Fitting a minibinder to a YdhG-like domain

How does a helical protein cover a surface that mixes greasy side chains with charged ones? The site on this target, a YdhG-like domain-containing protein, spans strands and loops where aromatic rings and a methionine lie among lysines and an arginine. A binder must bury nonpolar surface without stranding polar groups away from water. Every structure and binding outcome described here is computed, not measured.

Target sequence: MEKEKGLETIDAYIAAFPANVQEKLEKLRAIIRQAEPDVKEKISYQMPTFTLYGKNLVHFAAFKKHIGFYPGASGIANFEEELSAFETSKGTVRFPLEEPIPLDLIGRIVRFRAEENRRKYG

Starting binder, a 94-residue minibinder: QSVVDLIIDIFFKVYEELVKKNGGDESVVDESVLNKLFSLAKAALKAMAKEKGNEDAYDDLQSDFFDYMLAQDTEDMSQEEKFKAMLKFLKKQQ

The two are predicted to dock like this:
Amino acid sequence: MEKEKGLETIDAYIAAFPANVQEKLEKLRAIIRQAEPDVKEKISYQMPTFTLYGKNLVHFAAFKKHIGFYPGASGIANFEEELSAFETSKGTVRFPLEEPIPLDLIGRIVRFRAEENRRKYG
Amino acid sequence: QSVVDLIIDIFFKVYEELVKKNGGDESVVDESVLNKLFSLAKAALKAMAKEKGNEDAYDDLQSDFFDYMLAQDTEDMSQEEKFKAMLKFLKKQQ
């Protein structure tokens, strides 16, 4: 049985995808860091993960036809109207790769989540 | 024994080692063990898709699994609750 490799980085995760997907993932990574400069990056659940005050803030993952963005239940619920064009579930939203990633909206969701983490754990 | 059954056996063995290691009532989140369980769960989903002749659906199954797990509040879940959630999803696919 082949054992899982050691801990991966977000750089390594992104490098595994085609160039057009890498570009979108790097823009997503950048807007998250711009929205909250104090985030820490790691890999959890084999996907890019961002923490603030030692707690998970948001995650994302790339699939064949979309990017999954995981800001948590409050991040989805508080932006329900603005996310109505996208497929959502509790704590999750899917951004089709064939469409532009809504970077301004994502930035606002991240700032909202950062304030929640600050209040709860800060 | 099918590849799916083998992967699920390994999944369970990893979980049993986790319980044995923490059998003294101390609760410590071991992210490396949870990452291994998550990876094994994904491998089981891939094998399930292949055995059913539905390899094109693997990406959808993986995405559904991520949505399912991340919809849970993982910061508040115990290791046992996370394992049970993963197992529940896998059983639903069989």
């Amino acid at each position: 049985m082949e054992k899982e490799k050691g801990l991966e980085t977000i750089d390594a995760y992104i490098a595994a995808f085609p160039a057009n997907v890498q570009e979108k993932l790097e823009k997503l990574r950048a807007i998250i860091r711009q929205a909250e400069p104090d985030v820490k990056e790691k890999i959890s659940y084999q996907m890019p993960t961002f923490t603030l005050y030692g707690k998970n803030l948001v995650h994302f993952a790339a699939f064949k036809k979309h990017i999954g963005f995981y800001p948590g239940a409050s991040g989805i619920a508080n932006f329900e109207e603005e996310l109505s064009a996208f497929e959502t579930s509790k704590g999750t939203v899917r951004f089709p790769l064939e469409e532009p990633i809504p970077l301004d909206l994502i930035g606002r969701i991240v700032r909202f989540r950062a304030e929640e983490n600050r209040r709860k754990y800060g | 024994q099918s590849v799916v059954d083998l992967i699920i056996d390994i999944f369970f063995k990893v979980y049993e080692e986790l319980v044995k290691k923490n059998g003294g009532d101390e609760s410590v989140v071991d992210e490396s063990v949870l990452n291994k369980l998550f990876s094994l769960a994904k491998a089981a989903l891939k094998a399930m898709a292949k055995e059913k002749g539905n390899e094109d659906a693997y990406d959808d199954l993986q995405s559904d699994f991520f949505d399912y797990m991340l919809a849970q509040d993982t910061e508040d879940m115990s290791q046992e609750e996370k394992f049970k959630a993963m197992l529940k999803f896998l059983k639903k696919q069989q």

The binder meets the site with helix 2, helix 3 and the loop that follows. Each step makes replacements in the binder and is compared with the parent, the best design up to that point.

Q: Predict the consequence of p.Asp64Glu + p.Phe66Leu for target engagement.

A: Probably no real change, so the parent stays. In helix 3, Glu64 only grazes the target's Arg94, with which Asp64 forms a salt bridge. Leu66 keeps the phenylalanine's contacts with the target's Met47, Phe63 and Tyr70, trading Ala61 for Tyr45. Leucine seems an adequate nonpolar filler, though the two effects could offset each other.

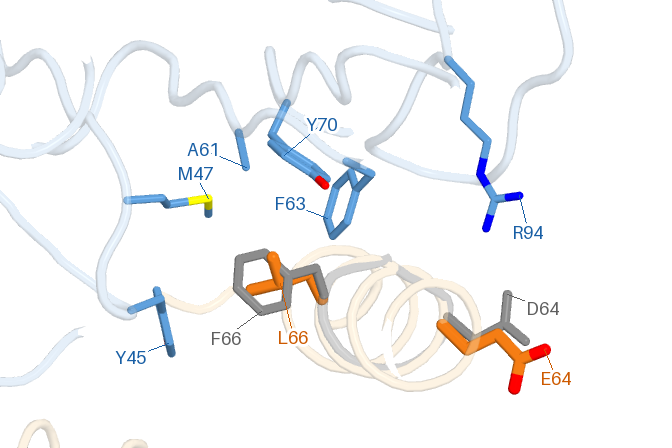
The replacements p.Asp64Glu + p.Phe66Leu near target Met47, Phe63 and Arg94, with old side chains gray, new ones orange and target residues blue. Dashes in these pictures mark polar contacts in a single prediction; the discussion ignores those that don't recur across predictions.

Q: Indicate whether p.Ser39Asn + p.Asp67Gln + p.Glu75His raises, lowers or preserves binding.

A: It lowers predicted binding and is discarded. Asn39 in helix 2 still hydrogen-bonds to the target's Gln46. Neutral Gln67 in helix 3 gives up the salt bridge to target Arg94 for a hydrogen bond to Ser89, while His75 in the loop leaves target Lys55 and Asn56. The binder shifts, and its Asp60 takes over from Asp64 at Arg94. The lost polar anchors plausibly explain the decline.

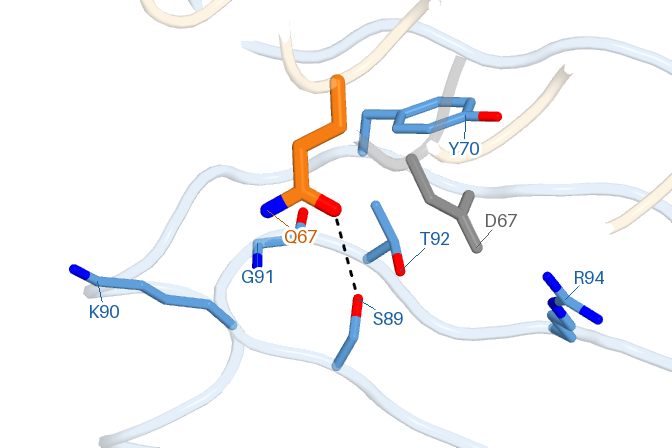
The replacement p.Asp67Gln with target Ser89, Thr92 and Arg94.

Q: How would you characterise the impact of p.Gln62Lys + p.Leu70Met on the bound state?

A: The modelled bound state is stabilised, and this design becomes the parent. Both positions lie in helix 3. Lys62 stays against the target's Phe63 and adds a salt bridge to Glu2. Met70 retains leucine's contacts with target Met47, His59 and Tyr70 and also reaches Tyr45, as a longer, flexible nonpolar chain might. Either replacement could be responsible.

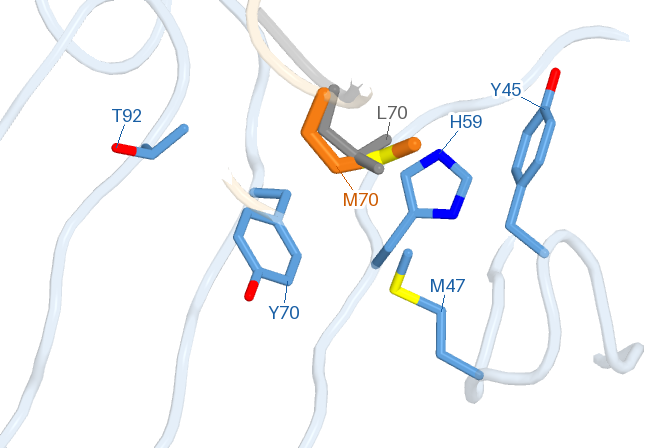
The replacement p.Leu70Met among target Tyr45, Met47, His59 and Tyr70.

Q: Predict the consequence of p.Ser63Ala for target engagement.

A: Probably no change, and the parent is retained. Removing this helix 3 hydroxyl ends hydrogen bonds to the target's His66 and Arg94, but alanine still rests against Phe63. Those bonds may be worth little more than the ones serine could make with water.

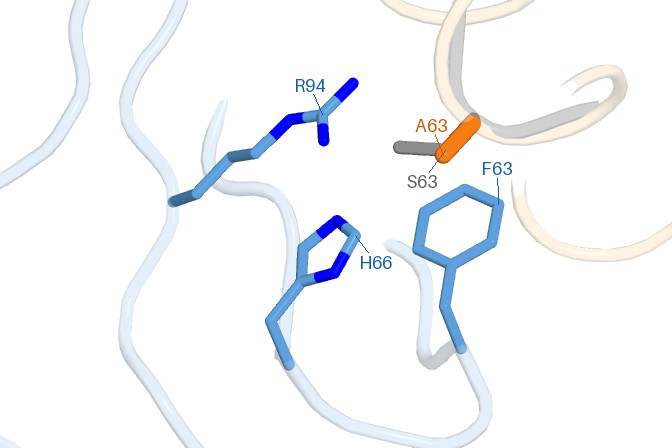
The replacement p.Ser63Ala beside target Phe63, His66 and Arg94.

Q: Does p.Ser63Asp + p.Asp67Leu raise, lower or preserve binding?

A: It sharply lowers predicted binding and is dropped. The complex is too uncertain for new contacts to be read. The pair removes the carboxylate that meets the target's Arg94 and puts one where serine adjoins the target's Phe63 ring. Since alanine is tolerated at binder position 63, the likely trouble is the new charge there, the loss of Asp67, or both.

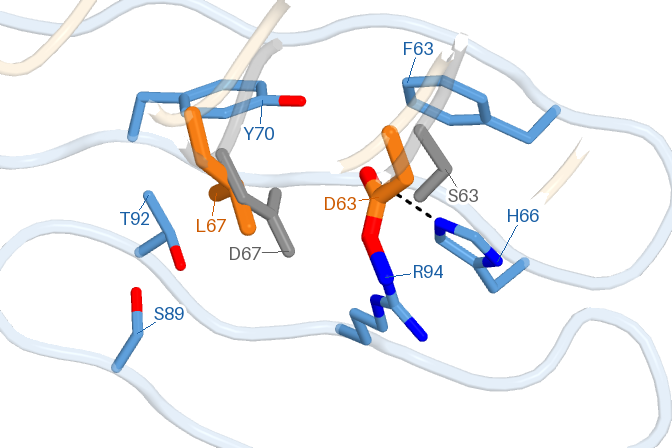
The replacements p.Ser63Asp + p.Asp67Leu with target Phe63, Thr92 and Arg94.

Q: What impact does p.Glu31Leu have on the bound state?

A: The predicted bound state is essentially unaltered, so the parent stands. Glu31 in helix 2 hydrogen-bonds to the target's Ser44, which leucine merely brushes. That bond appears dispensable.

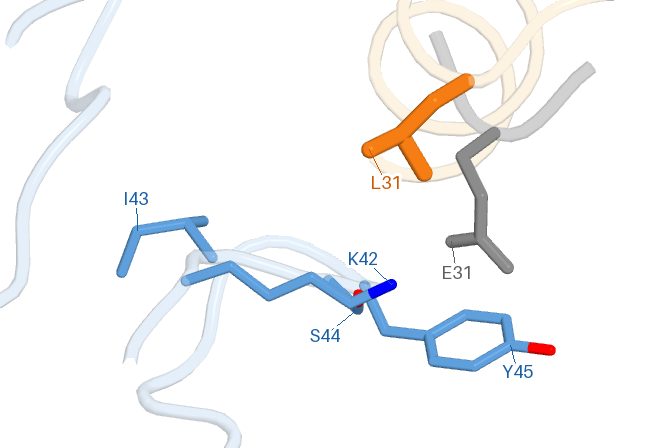
The replacement p.Glu31Leu near target Lys42 and Ser44.

Q: Predict the consequence of p.Glu75Gln for target engagement.

A: Probably no change, and Glu75 stays. In the binder's loop, glutamine still lies against the target's Asn56 and hydrogen-bonds to its backbone, though no longer to its side chain. Shape and hydrogen bonding seem to matter more here than negative charge.

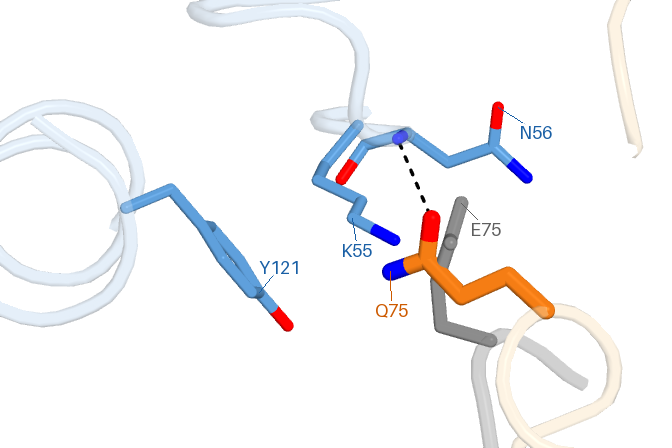
The replacement p.Glu75Gln beside target Lys55 and Asn56.

Q: Indicate whether p.Asp60Ala + p.Ser63Ala + p.Glu80Lys raises, lowers or preserves binding.

A: It raises predicted binding, and all three carry forward. Ala63 again keeps only the target's Phe63, and binder Glu31 loses its bond to target Ser44. Neither position 60 in helix 3 nor 80 in helix 4 holds a lasting target contact, before or after, so contacts do not explain the gain. Ala63 alone is neutral, which points to the other replacements or the combination, perhaps through helix stability or overall charge.

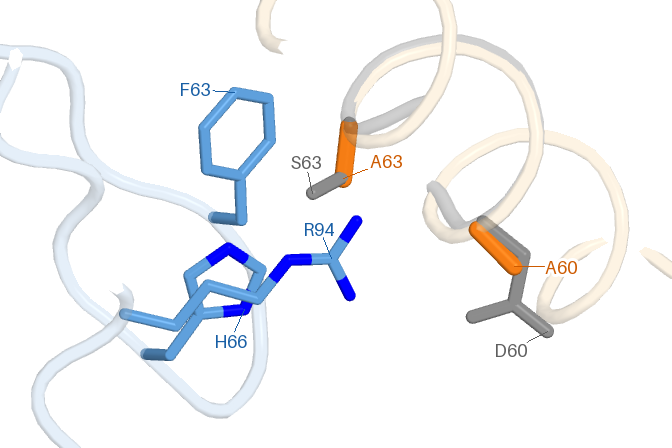
The replacements p.Asp60Ala + p.Ser63Ala with target Phe63, His66 and Arg94.

Q: How would you characterise the impact of p.Asn35Phe + p.Glu75Met + p.Asp76Ala on the bound state?

A: The modelled bound state is destabilised, and the parent remains. Phe35 in helix 2 engages the target's Gln46 more closely than asparagine does. In the loop, Met75 stays against target Lys55 and Asn56 but cannot keep the hydrogen bond to Asn56, and Ala76 loses a faint contact with Lys120. A greasier loop may suit this polar patch poorly.

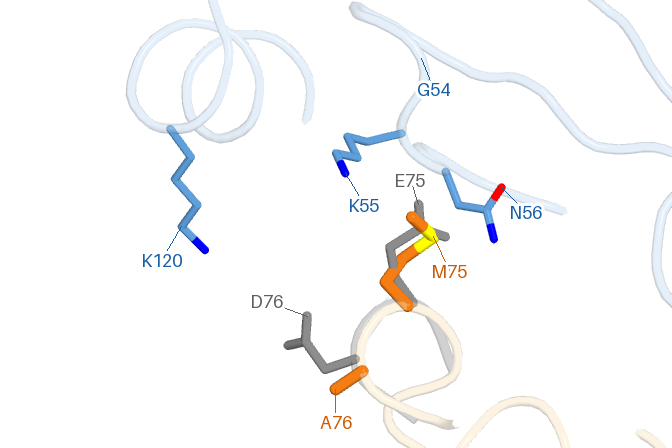
The replacements p.Glu75Met + p.Asp76Ala near target Lys55, Asn56 and Lys120.

Q: Predict the consequence of p.Lys46Arg for target engagement.

A: Probably no change, so lysine stays. This helix 2 position keeps its positive charge, and neither side chain settles against the target.

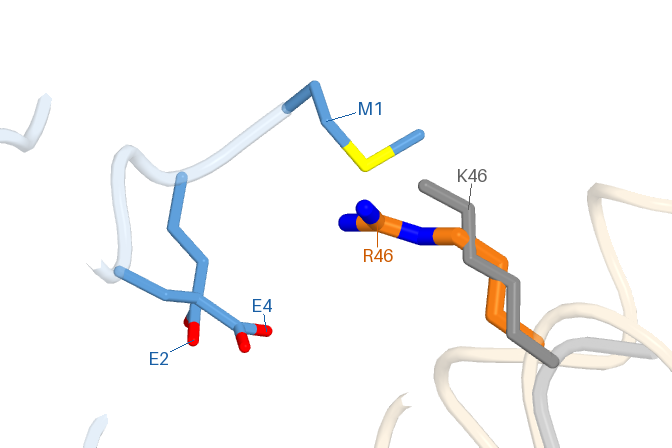
The replacement p.Lys46Arg with target Met1, Glu2 and Glu4.

Q: Does p.Val29Pro + p.Phe38Met raise, lower or preserve binding?

A: It preserves predicted binding and is not adopted. Loop position 29 stays clear of the target. Met38 in helix 2 covers the target's Tyr45 and Gln46 as phenylalanine does, suggesting that a ring is optional. Elsewhere, binder Leu34 reaches target Tyr45 and binder Glu31 regains Ser44, while binder Glu75 loses Asn56.

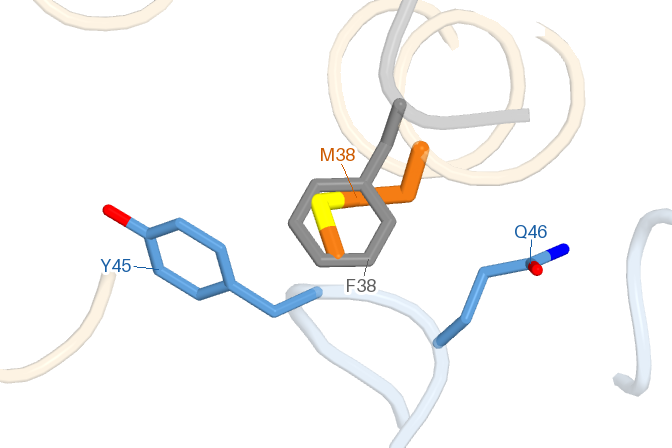
The replacement p.Phe38Met against target Tyr45 and Gln46.

Q: What impact does p.Phe38Tyr + p.Asp59Leu + p.Glu75Pro have on the bound state?

A: The predicted bound state is destabilised, and the parent is kept. Tyr38 retains the target's Tyr45 and Gln46. Leu59 in helix 3 still touches target Lys64 but loses aspartate's hydrogen bond to its backbone, along with the Phe63 contact. Pro75 leaves target Lys55 and Asn56 and only skims Tyr121. Removing these hydrogen-bond acceptors is a plausible cause.

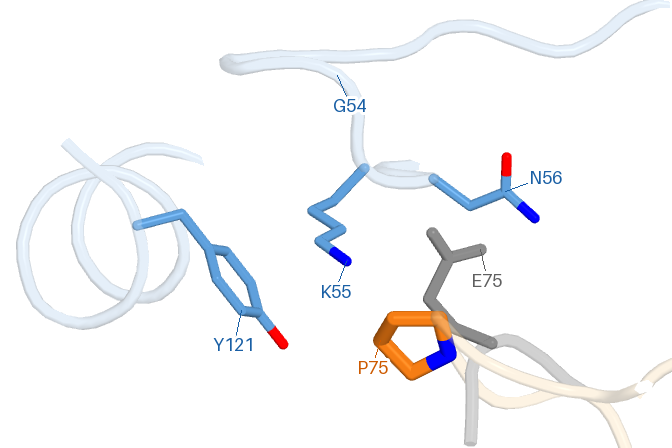
The replacement p.Glu75Pro with target Lys55, Asn56 and Tyr121.

Q: Predict the consequence of p.Phe38His + p.Asp56Tyr + p.Met70Tyr for target engagement.

A: Probably much weaker engagement, so none is kept. His38 holds the target's Tyr45 but not Gln46. Tyr56 in helix 3 swaps a salt bridge with target Lys64 for simple contact with Lys64 and Lys65. The binder's new Tyr70 misses target His59, and its neighbour Ala71 loses target Lys90. A rigid ring may fit badly where methionine bends, though the lost charge pair could matter too.

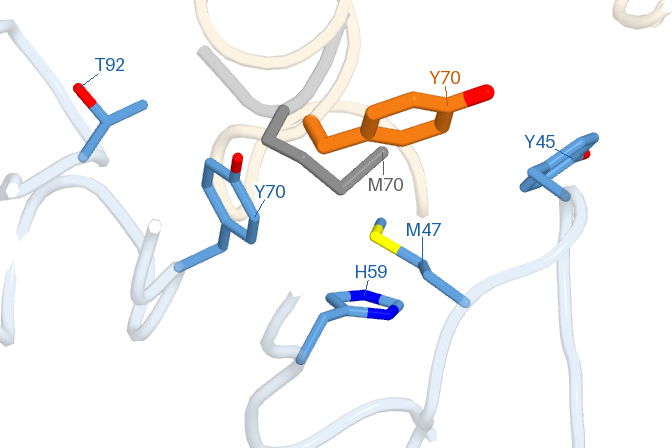
The replacement p.Met70Tyr among target Tyr45, Met47, His59 and Tyr70.

Q: Indicate whether p.Lys42Tyr + p.Thr74Gln raises, lowers or preserves binding.

A: It lowers predicted binding and is set aside. In helix 2, the binder's Lys42 hydrogen-bonds to target Gln46, whereas tyrosine leans on Gln46 and bonds to the Tyr45 backbone. Binder Phe38 loses Gln46 meanwhile. In the loop, Gln74 scarcely reaches the target's Tyr45, which threonine covers. Poorer packing here may outweigh a new salt bridge from binder Lys62 to target Glu4.

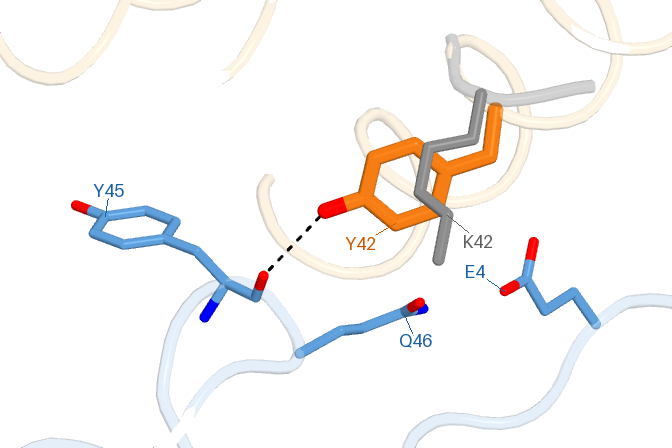
The replacement p.Lys42Tyr near target Tyr45 and Gln46.

Q: How would you characterise the impact of p.Phe66Ile + p.Met70Lys + p.Glu75Ser on the bound state?

A: The modelled bound state is strongly destabilised, and the parent stays. Ile66 keeps the target's Met47 and Phe63, exchanging Ala61 for Tyr70. Lys70 hydrogen-bonds to target His59 but abandons Tyr45 and Met47, and short Ser75 loses target Lys55 and Asn56. Placing a charge in the nonpolar centre is probably costly, although it is not tested alone.

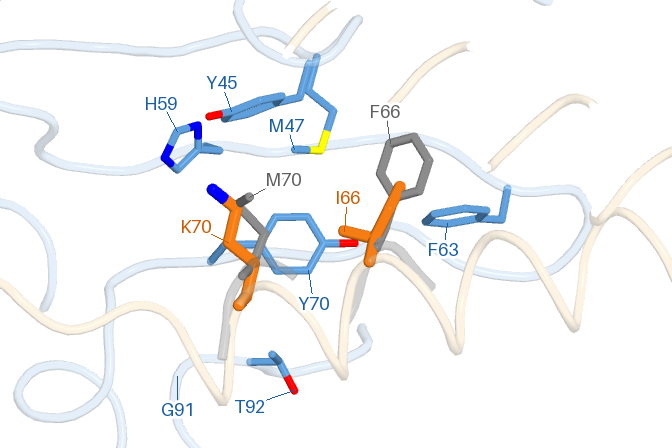
The replacements p.Phe66Ile + p.Met70Lys among target Tyr45, Met47, His59, Phe63 and Tyr70.

Q: Predict the consequence of p.Phe66Val + p.Met70Phe + p.Glu75Arg for target engagement.

A: Probably weaker engagement, and the parent is unchanged. Val66 touches the same target residues as isoleucine, and Phe70 keeps all of methionine's partners. Arg75, however, leaves the target's Asn56 and sits close to its Arg113 and Lys120. Repulsion may contribute, as may valine's small size and weak preference for helices.

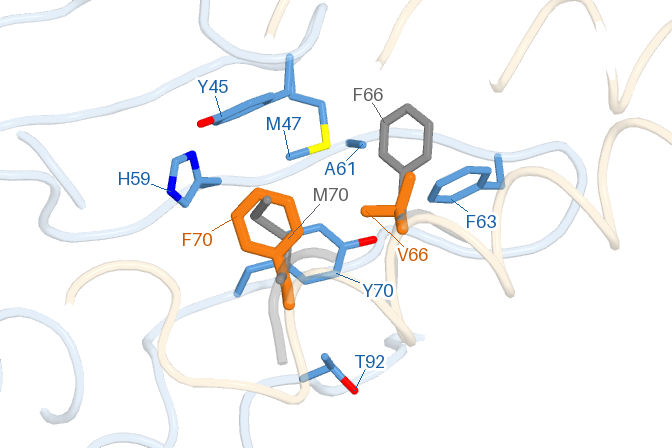
The replacements p.Phe66Val + p.Met70Phe among target Tyr45, Met47, His59, Phe63 and Tyr70.

Q: Does p.Thr74Pro raise, lower or preserve binding?

A: It raises predicted binding and is adopted. Proline lies against the target's Tyr45, as threonine does. In helix 2, binder Glu31 gains contact with target Lys42 and a hydrogen bond to Ser44, and binder Asn35 bonds to the target's Ile43 backbone, while minor contacts with target Ala61 and Lys55 lapse. Proline may stiffen the loop and present a better nonpolar face to the tyrosine ring.

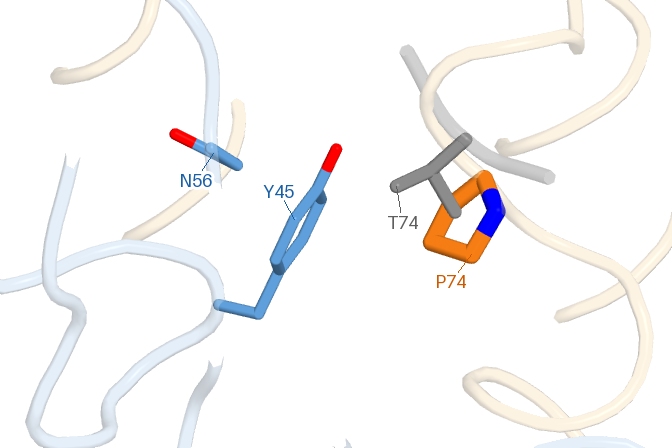
The replacement p.Thr74Pro with target Tyr45 and Asn56.

The best design overall carries p.Asp60Ala + p.Gln62Lys + p.Ser63Ala + p.Leu70Met + p.Thr74Pro + p.Glu80Lys. It is predicted to bind far better than the starting binder, with a confidently modelled interface.

Final binder: QSVVDLIIDIFFKVYEELVKKNGGDESVVDESVLNKLFSLAKAALKAMAKEKGNEDAYDALKADFFDYMMAQDPEDMSQKEKFKAMLKFLKKQQ

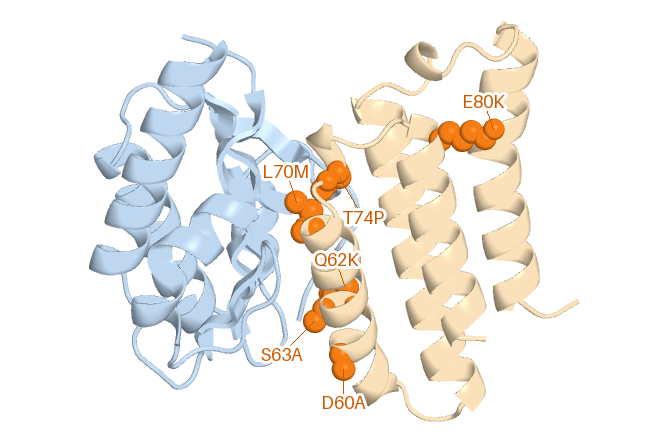
The whole final complex, with the target pale blue, the binder pale orange and side chains that differ from the start as orange spheres.

The predictions favour a nonpolar centre over the target's Tyr45, Met47, His59, Phe63 and Tyr70. The binder supplies it with phenylalanine or methionine at 38, phenylalanine or perhaps leucine at 66, flexible methionine at 70 and proline at 74, the only replacement that helps when tested alone. Position 63 suits a small, neutral side chain.

Around that centre, they favour polar partners: binder Asp67 for target Arg94, binder Asp56 and Asp59 for target Lys64, and glutamate or glutamine at 75 for target Asn56. Binder Asn35 and Lys42 meet the target around Gln46, while the hydrogen bonds from binder positions 31 and 63 appear optional.

The predictions disfavour designs that remove Asp67, put aspartate at 63, place lysine or a ring at 70, use a beta-branched side chain at 66, or bring arginine to 75. Each warning comes from combined replacements, so the individual penalties remain inferred.